The target was small ribosomal subunit protein bS20 from Bdellovibrionota.

Target sequence: MANHKSAKKRSRQSIVRNERNTARKTAVKSAVKNVRNAIEAGKKEEASSLLVTAQKLLSRLSKHGVIKGNAAGRKTSRLASQINKL

Starting nanobody, numbered sequentially along the chain: QLQLVESGGGLVQPGGSLRLSCEASGFTVSTSDMAWYRQAPGKQRELVAFIISEGNTWYADSVKGRFTISRDNAKNTVYLQMNSLRPEDTAIYYCAKAVTTPSGTGYVYWGKGTPVTVSS

Modelled complex:
């Protein structure tokens, strides 16, 4: 009886966490796409501003354990290098 | 009216340190995404460091480990502590507020700039 209740609670918490992490991944993908689109258009200033948003979302992903902090930093630095070549 | 005023630039020897300040008015630093850019002679502006509203920071590889961005929310001010300065750090340094619209368009509000010269 008590173990069954604990398993149900744990299952519900896992489902909610997974949905939130999926939404965070989707937001990151969108933000990175916006940076890449601005790079392709040659809009250096816009791409730089959008990179700040992308790093904000990558940082949140790292805070929730979806990716490691150094992976978030490396992604941002790779995009920044592309922007700086414009 | 939105204003960003940088200060603290100057002439410094290689290996030296400077602390740049950016006093903001017309908006709140603690709820904004703030950045430092620099423009070397004959080059385009490049992003150096930023601090997002949550307080997380990012640094370009060329300055990582030497520069530290921070803020004092009570003074509505952003700082850039620059250590171990090199001649290639010579540039005009600009404080900036980075904005992304709901539609995903990005733009930057610029400060006036403060010049930094690193020379032996």
């Amino acid at each position: 009886m008590a173990n069954h209740k604990s398993a149900k609670k744990r299952s519900r918490q896992s489902i909610v966490r997974n949905e939130r992490n999926t939404a965070r991944k989707t937001a990151v993908k969108s933000a990175v796409k916006n940076v890449r689109n601005a790079i392709e258009a040659g809009k250096k200033e816009e791409a730089s501003s959008l990179l700040v948003t992308a790093q904000k979302l990558l940082s949140r992903l790292s805070k929730h354990g979806v990716i490691k902090g150094n992976a978030a930093g490396r992604k941002t630095s790779r995009l920044a290098s592309q922007i700086n070549k414009l | 009216q939105l204003q960003l005023v940088e200060s603290g630039g100057g002439l410094v020897q290689p290996g030296g340190s400077l602390r740049l300040s950016c006093e903001a008015s017309g908006f709140t630093v603690s709820t904004s995404d703030m950045a430092w850019y620099r423009q070397a002679p004959g080059k385009q502006r490049e992003l150096v460091a930023f601090i997002i509203s949550e307080g997380n920071t990012w640094y370009a590889d060329s300055v990582k480990g030497r520069f530290t961005i921070s803020r004092d929310n009570a003074k509505n001010t952003v700082y850039l502590q620059m250590n171990s300065l090199r001649p290639e750090d010579t540039a005009i340094y600009y404080c900036a507020k980075a904005v992304t619209t709901p539609s995903g368009t990005g733009y930057v509000y610029w400060g006036k700039g403060t010049p930094v010269t690193v020379s032996s």

Every structure and binding outcome here was computed, not measured.

## Step 1: Thr105 and Gly106

When the binder's CDR3 received alanine in place of Thr105 and asparagine in place of Gly106, predicted binding became far looser. Both original residues had only grazed target Glu46 and Leu50, yet the variant could not be placed reliably. Position 106 may have had little spare room, but neither edit was tested alone. The starting sequence remained the working design.

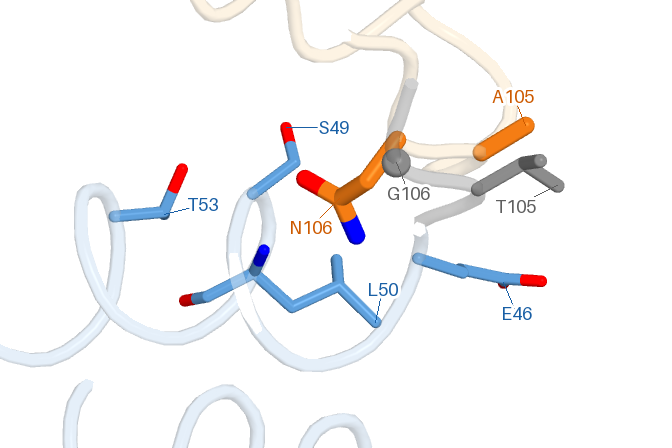
Ala105 and Asn106 (orange) overlaid on the earlier pose and its residues (gray), with target Glu46, Ser49, Leu50 and Thr53 (blue). Throughout, dashed lines are the polar contacts of just the one model drawn; the text goes by what most predictions agree on, which may be fewer bonds.

## Step 2: Asn56 and Gly106

Leucine in place of Asn56, arginine in place of Gly106: a far worse predicted binder, with no convincing pose. Leucine's side chain could not replace the hydrogen bond to target Ser59, and arginine may have crowded the helix around target Ser49. Both edits were dropped.

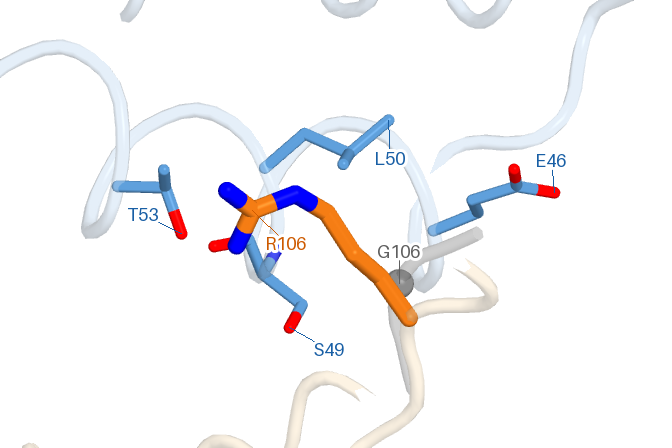
Arg106 overlaid on the earlier pose, near target Glu46, Ser49, Leu50 and Thr53.

## Step 3: Ala98

The binder took isoleucine in place of Ala98, and what followed was enhanced predicted binding. Alanine had rested against target Ser49 and Val52; isoleucine kept the valine, probably offering it a fuller hydrophobic surface.

The pose shifted, letting the binder's framework form hydrogen bonds from Tyr37 to target Ser49 and from Gln44 to the backbone of target Gly42 and Lys44, while binder Asp33 left target Val52. This became the working design.

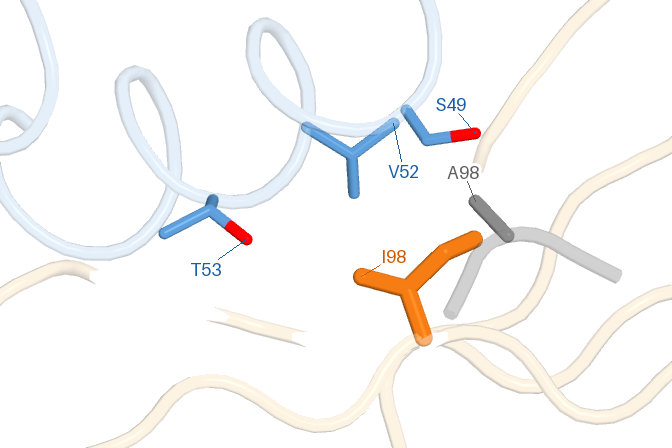
Isoleucine in place of Ala98, with target Ser49, Val52 and Thr53.

## Step 4: Thr100 and Ser103

With tyrosine in place of Thr100 and tryptophan in place of Ser103, modelled binding loosened drastically and no dependable pose emerged. Thr100 had hydrogen-bonded to target Thr53 while nestling against target Lys56 and Leu57, and Ser103 had made a backbone hydrogen bond with target Ser30. Large rings may not have fitted so close to the helices, and neither was kept.

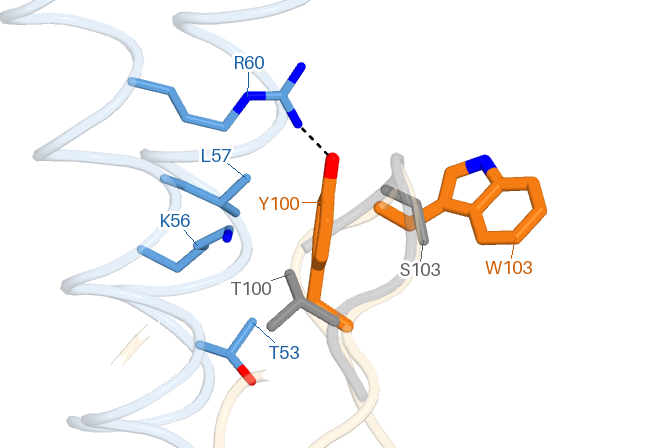
The Tyr100 and Trp103 edits, with target Thr53, Lys56, Leu57 and Arg60.

## Step 5: Ile52 and Thr57

Threonine in place of Ile52, tyrosine in place of Thr57: essentially no change in predicted binding. In CDR2, position 52 still leaned on target Lys56, and position 57 still had no lasting contact. The pose shifted, so binder Tyr37 switched from target Ser49 to Ser48, binder Asp33 regained target Val52, and binder Gln44 lost its hydrogen bonds. The exchanges apparently balanced, and the working design stood.

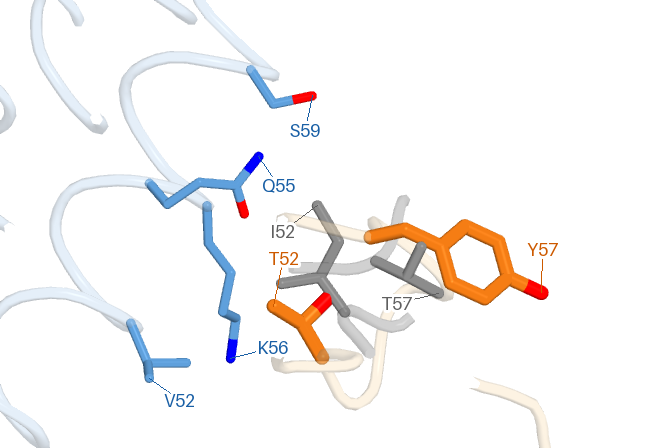
The Thr52 and Tyr57 edits, with target Val52, Gln55, Lys56 and Ser59.

## Step 6: Val108

The binder was given phenylalanine in place of Val108, and predicted binding was severely impaired. Valine had merely brushed target Ser49, so lost contacts hardly explained why no credible pose remained. The ring may have clashed or reshaped CDR3. Valine stayed.

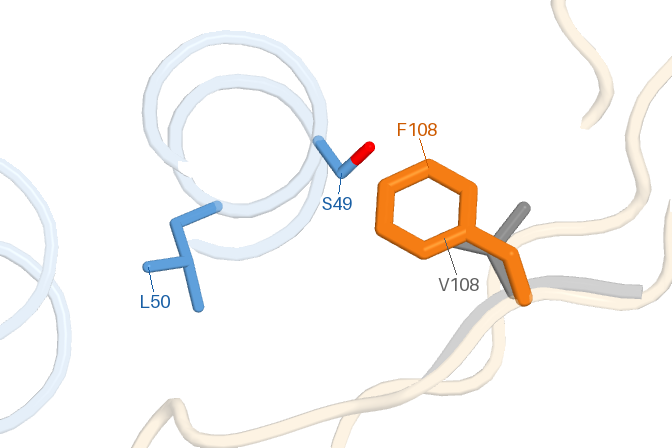
Phe108 overlaid on the earlier pose, beside target Ser49 and Leu50.

## Step 7: Ile98 and Thr100

Once glutamine stood in place of Ile98 and serine in place of Thr100, computed binding was much looser and the pose uncertain. Glutamine brought a polar amide to the position facing target Val52, while serine lacked a methyl group that had probably helped fill the space by target Thr53, Lys56 and Leu57. Either could have mattered, and both were discarded.

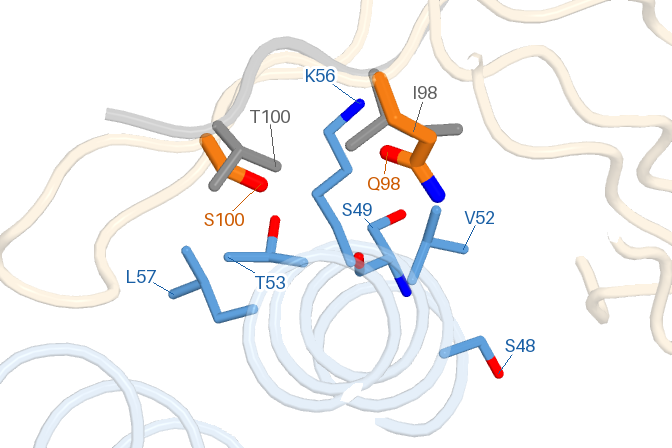
Gln98 and Ser100 overlaid on the earlier pose, with target residues including Val52, Thr53, Lys56 and Leu57.

## Step 8: Ser53 and Gly106

Aspartate in place of Ser53, alanine in place of Gly106: a better predicted binder. Serine's hydrogen bond to target Lys56 gave way to salt bridges with target Lys56 and Arg60. Binder Glu54 surrendered those partners and paired with target Lys63, spreading negative charge along the helix's basic face. Binder Ile52 also gained target Gln55, while binder Trp58 eased off target Ala80.

Ala106 only skimmed target Ser49, Leu50 and Thr53. Charge pairing was a plausible explanation, though the edits were not separated. Both entered the working design.

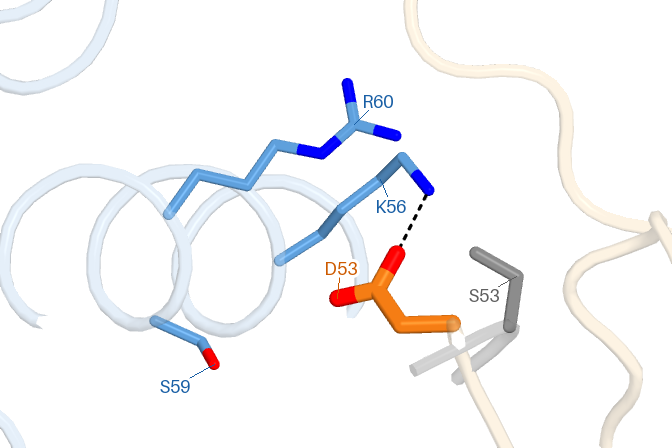
Aspartate in place of Ser53, with target Lys56, Ser59 and Arg60.

## Step 9: Thr105

The binder received arginine in place of Thr105, with no net effect on predicted binding. Threonine had lightly touched target Asn34, Leu50 and Thr53; arginine lay against that asparagine and hydrogen-bonded to it. The cost of ordering a long side chain may have offset the gain, and the edit was not retained.

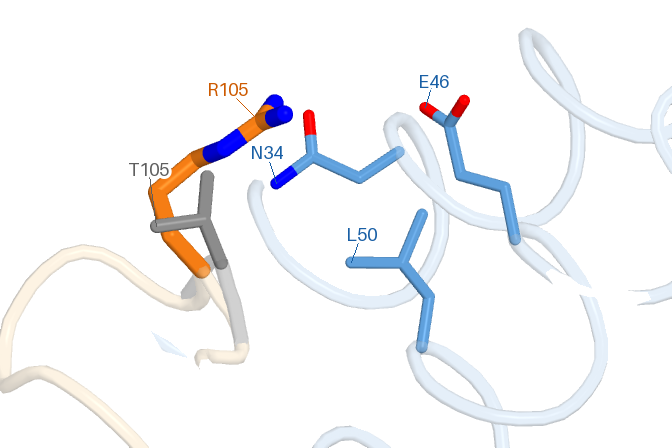
Arginine in place of Thr105, with target Asn34, Glu46 and Leu50.

## Step 10: Phe50

With tryptophan in place of Phe50, modelled binding held steady. The larger ring still covered target Val52 and Gln55 and reached target Leu51 and Thr76, but binder Ile52 lost its contact with that glutamine. The extra reach brought no evident advantage, so phenylalanine remained.

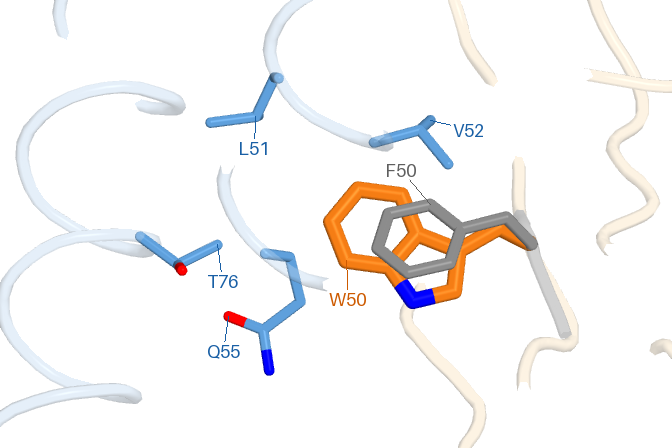
Tryptophan in place of Phe50, with target Leu51, Val52, Gln55 and Thr76.

## Step 11: Phe50 and Thr105

Leucine in place of Phe50, tyrosine in place of Thr105: a much worse predicted binder. Leucine held target Val52 but not Gln55. Binder Leu47, Ile52 and Thr100 also lost their packing against target Ser48, Gln55 and Leu57, respectively. Tyr105 made a backbone hydrogen bond with target Thr53, and binder Trp58 met target Gln55, but these apparently could not repay the looser fit. Neither edit went forward.

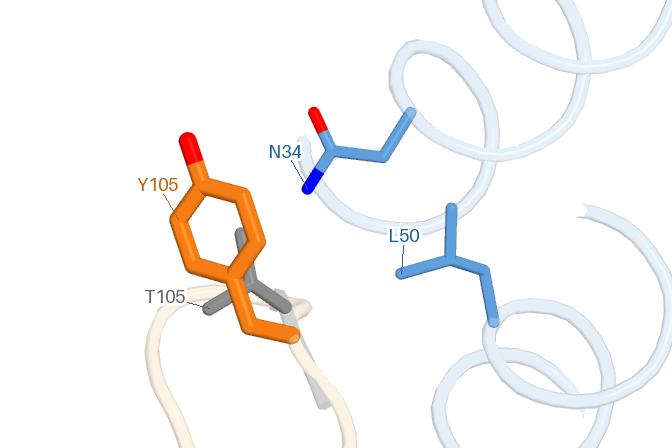
Tyrosine in place of Thr105, with target Asn34 and Leu50.

## Step 12: Trp58 and Ile98

The binder took threonine in place of Trp58 and tyrosine in place of Ile98, and a large predicted impairment followed. Trp58 had grazed target Thr76 and Ala80, and Ile98 had sat on target Val52. Now the nanobody lay elsewhere, with Thr58 on target Ala23 and Thr26, and Tyr98 on target Val16 and Arg20. The pair seemingly did not suit the original site and was dropped.

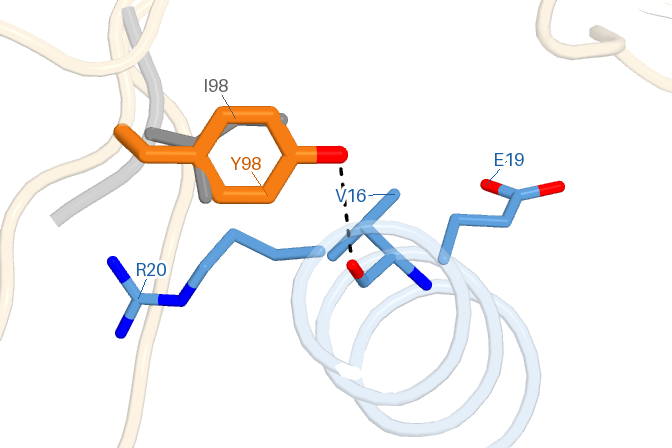
Tyrosine in place of Ile98 near target Val16, Glu19 and Arg20, with the old binder overlaid on the new pose.

## Step 13: Thr105

When serine went in place of Thr105, expected binding stayed level. A hydrogen bond to target Asn34 replaced threonine's glancing contacts. As with arginine, this seemed worth little, perhaps because water could serve the asparagine equally well. The working design kept threonine.

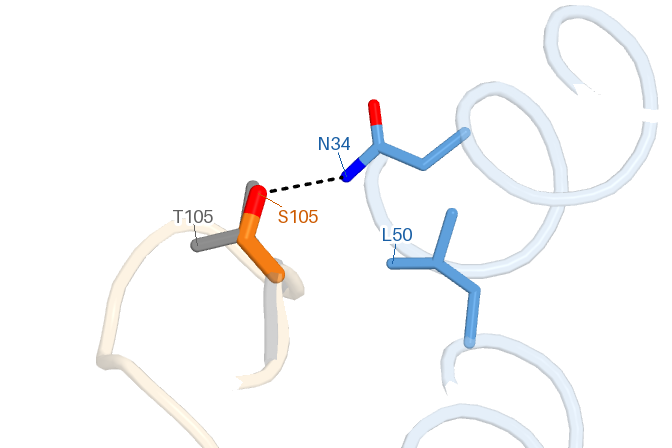
Serine in place of Thr105, with target Asn34 and Leu50.

## Step 14: Trp58

Glycine in place of Trp58: no real change in computed binding. The faint contacts with target Thr76 and Ala80 vanished, and binder Ile52 slipped off target Gln55. Despite its size, the tryptophan apparently contributed little in this design. The edit was not adopted.

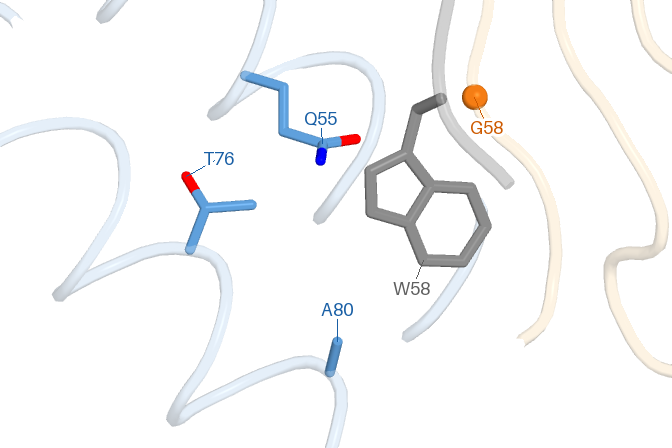
Glycine in place of Trp58, with target Gln55, Thr76 and Ala80.

## Step 15: Trp58 and Ile98

The binder was given histidine in place of Trp58 and phenylalanine in place of Ile98, and predicted binding suffered heavily. It again relocated, with His58 on target Ala23 and position 98 trading target Val52 for Val16 and Arg20. Since Trp58 had seemed dispensable, suspicion fell on the ring at 98, though that edit was never isolated. The working design was unchanged.

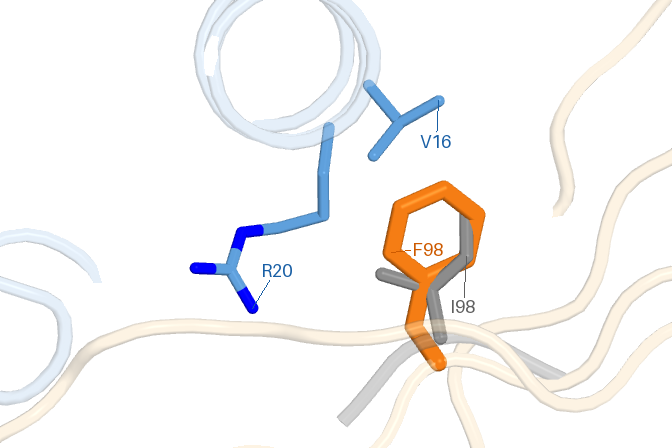
Phenylalanine in place of Ile98 near target Val16 and Arg20, with the old binder overlaid on the new pose.

## Step 16: Ile98

With leucine in place of Ile98, predicted binding became far looser. Leucine still met target Val52 and added target Ser49, but the pose shifted. Binder Asp33 moved its packing from target Lys56 to Val52, and binder Tyr37 switched from target Ser49 to Ser48. Binder Gln44 lost target Gly42, while binder Arg45 gained a backbone hydrogen bond with target Lys44.

These swaps did not obviously explain so large a loss. Because the side chains are isomers, the position of the branch probably mattered. Isoleucine stayed.

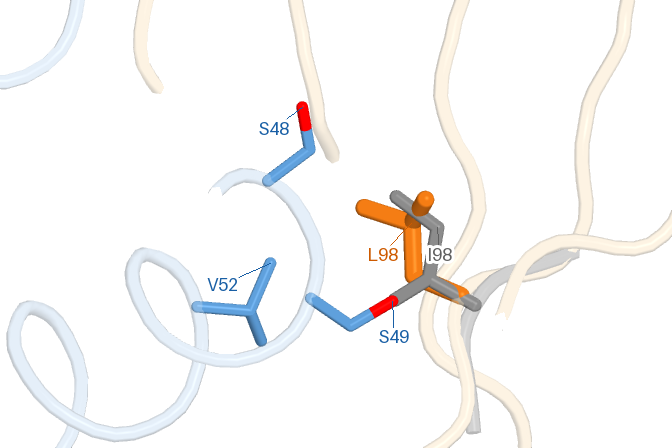
Leucine in place of Ile98 near target Ser48, Ser49 and Val52, with the old binder overlaid on the new pose.

## What the predictions favored

The best design carried Ile98, Asp53 and Ala106. It was predicted to bind far better than the start, with moderate confidence in the modelled interface.

Final sequence: QLQLVESGGGLVQPGGSLRLSCEASGFTVSTSDMAWYRQAPGKQRELVAFIIDEGNTWYADSVKGRFTISRDNAKNTVYLQMNSLRPEDTAIYYCAKIVTTPSGTAYVYWGKGTPVTVSS

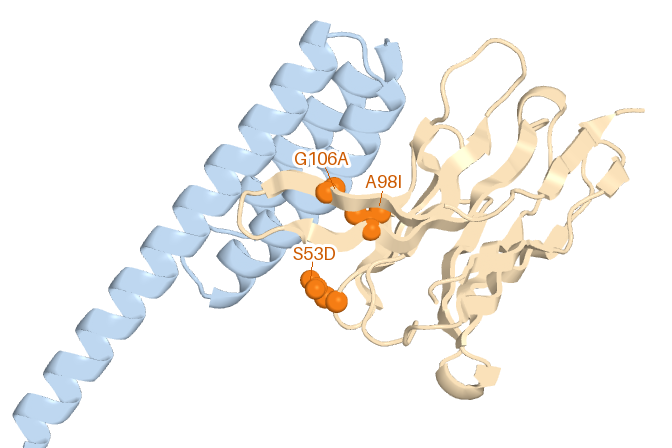
The final complex, with the target pale blue, the binder pale orange and its edited Asp53, Ile98 and Ala106 side chains as orange spheres.

The predictions favored a close fit along the target helix running from Lys44 to Lys63. Target Val52 was best served by isoleucine at binder position 98 and an aromatic ring at 50, supported by binder Leu47. Binder Thr100 supplied a hydroxyl for target Thr53 along with compact packing. Acidic side chains at binder positions 33, 53 and 54 matched target Lys56, Arg60 and Lys63. At the other end, the binder's framework residues Tyr37, Gln44, Arg45, Glu46 and Trp110 held the target stretch from Gly42 to Ser49.

The clearest things to avoid in the binder were leucine at 98 and phenylalanine at 108. Paired edits argued less firmly against glutamine or aromatics at 98, leucine at 50, replacing Thr100, or going beyond alanine at 106; their partner edits remained under suspicion too. Bulk at 58, a larger ring at 50 and hydrogen bonds from 105 to target Asn34 offered little predicted benefit.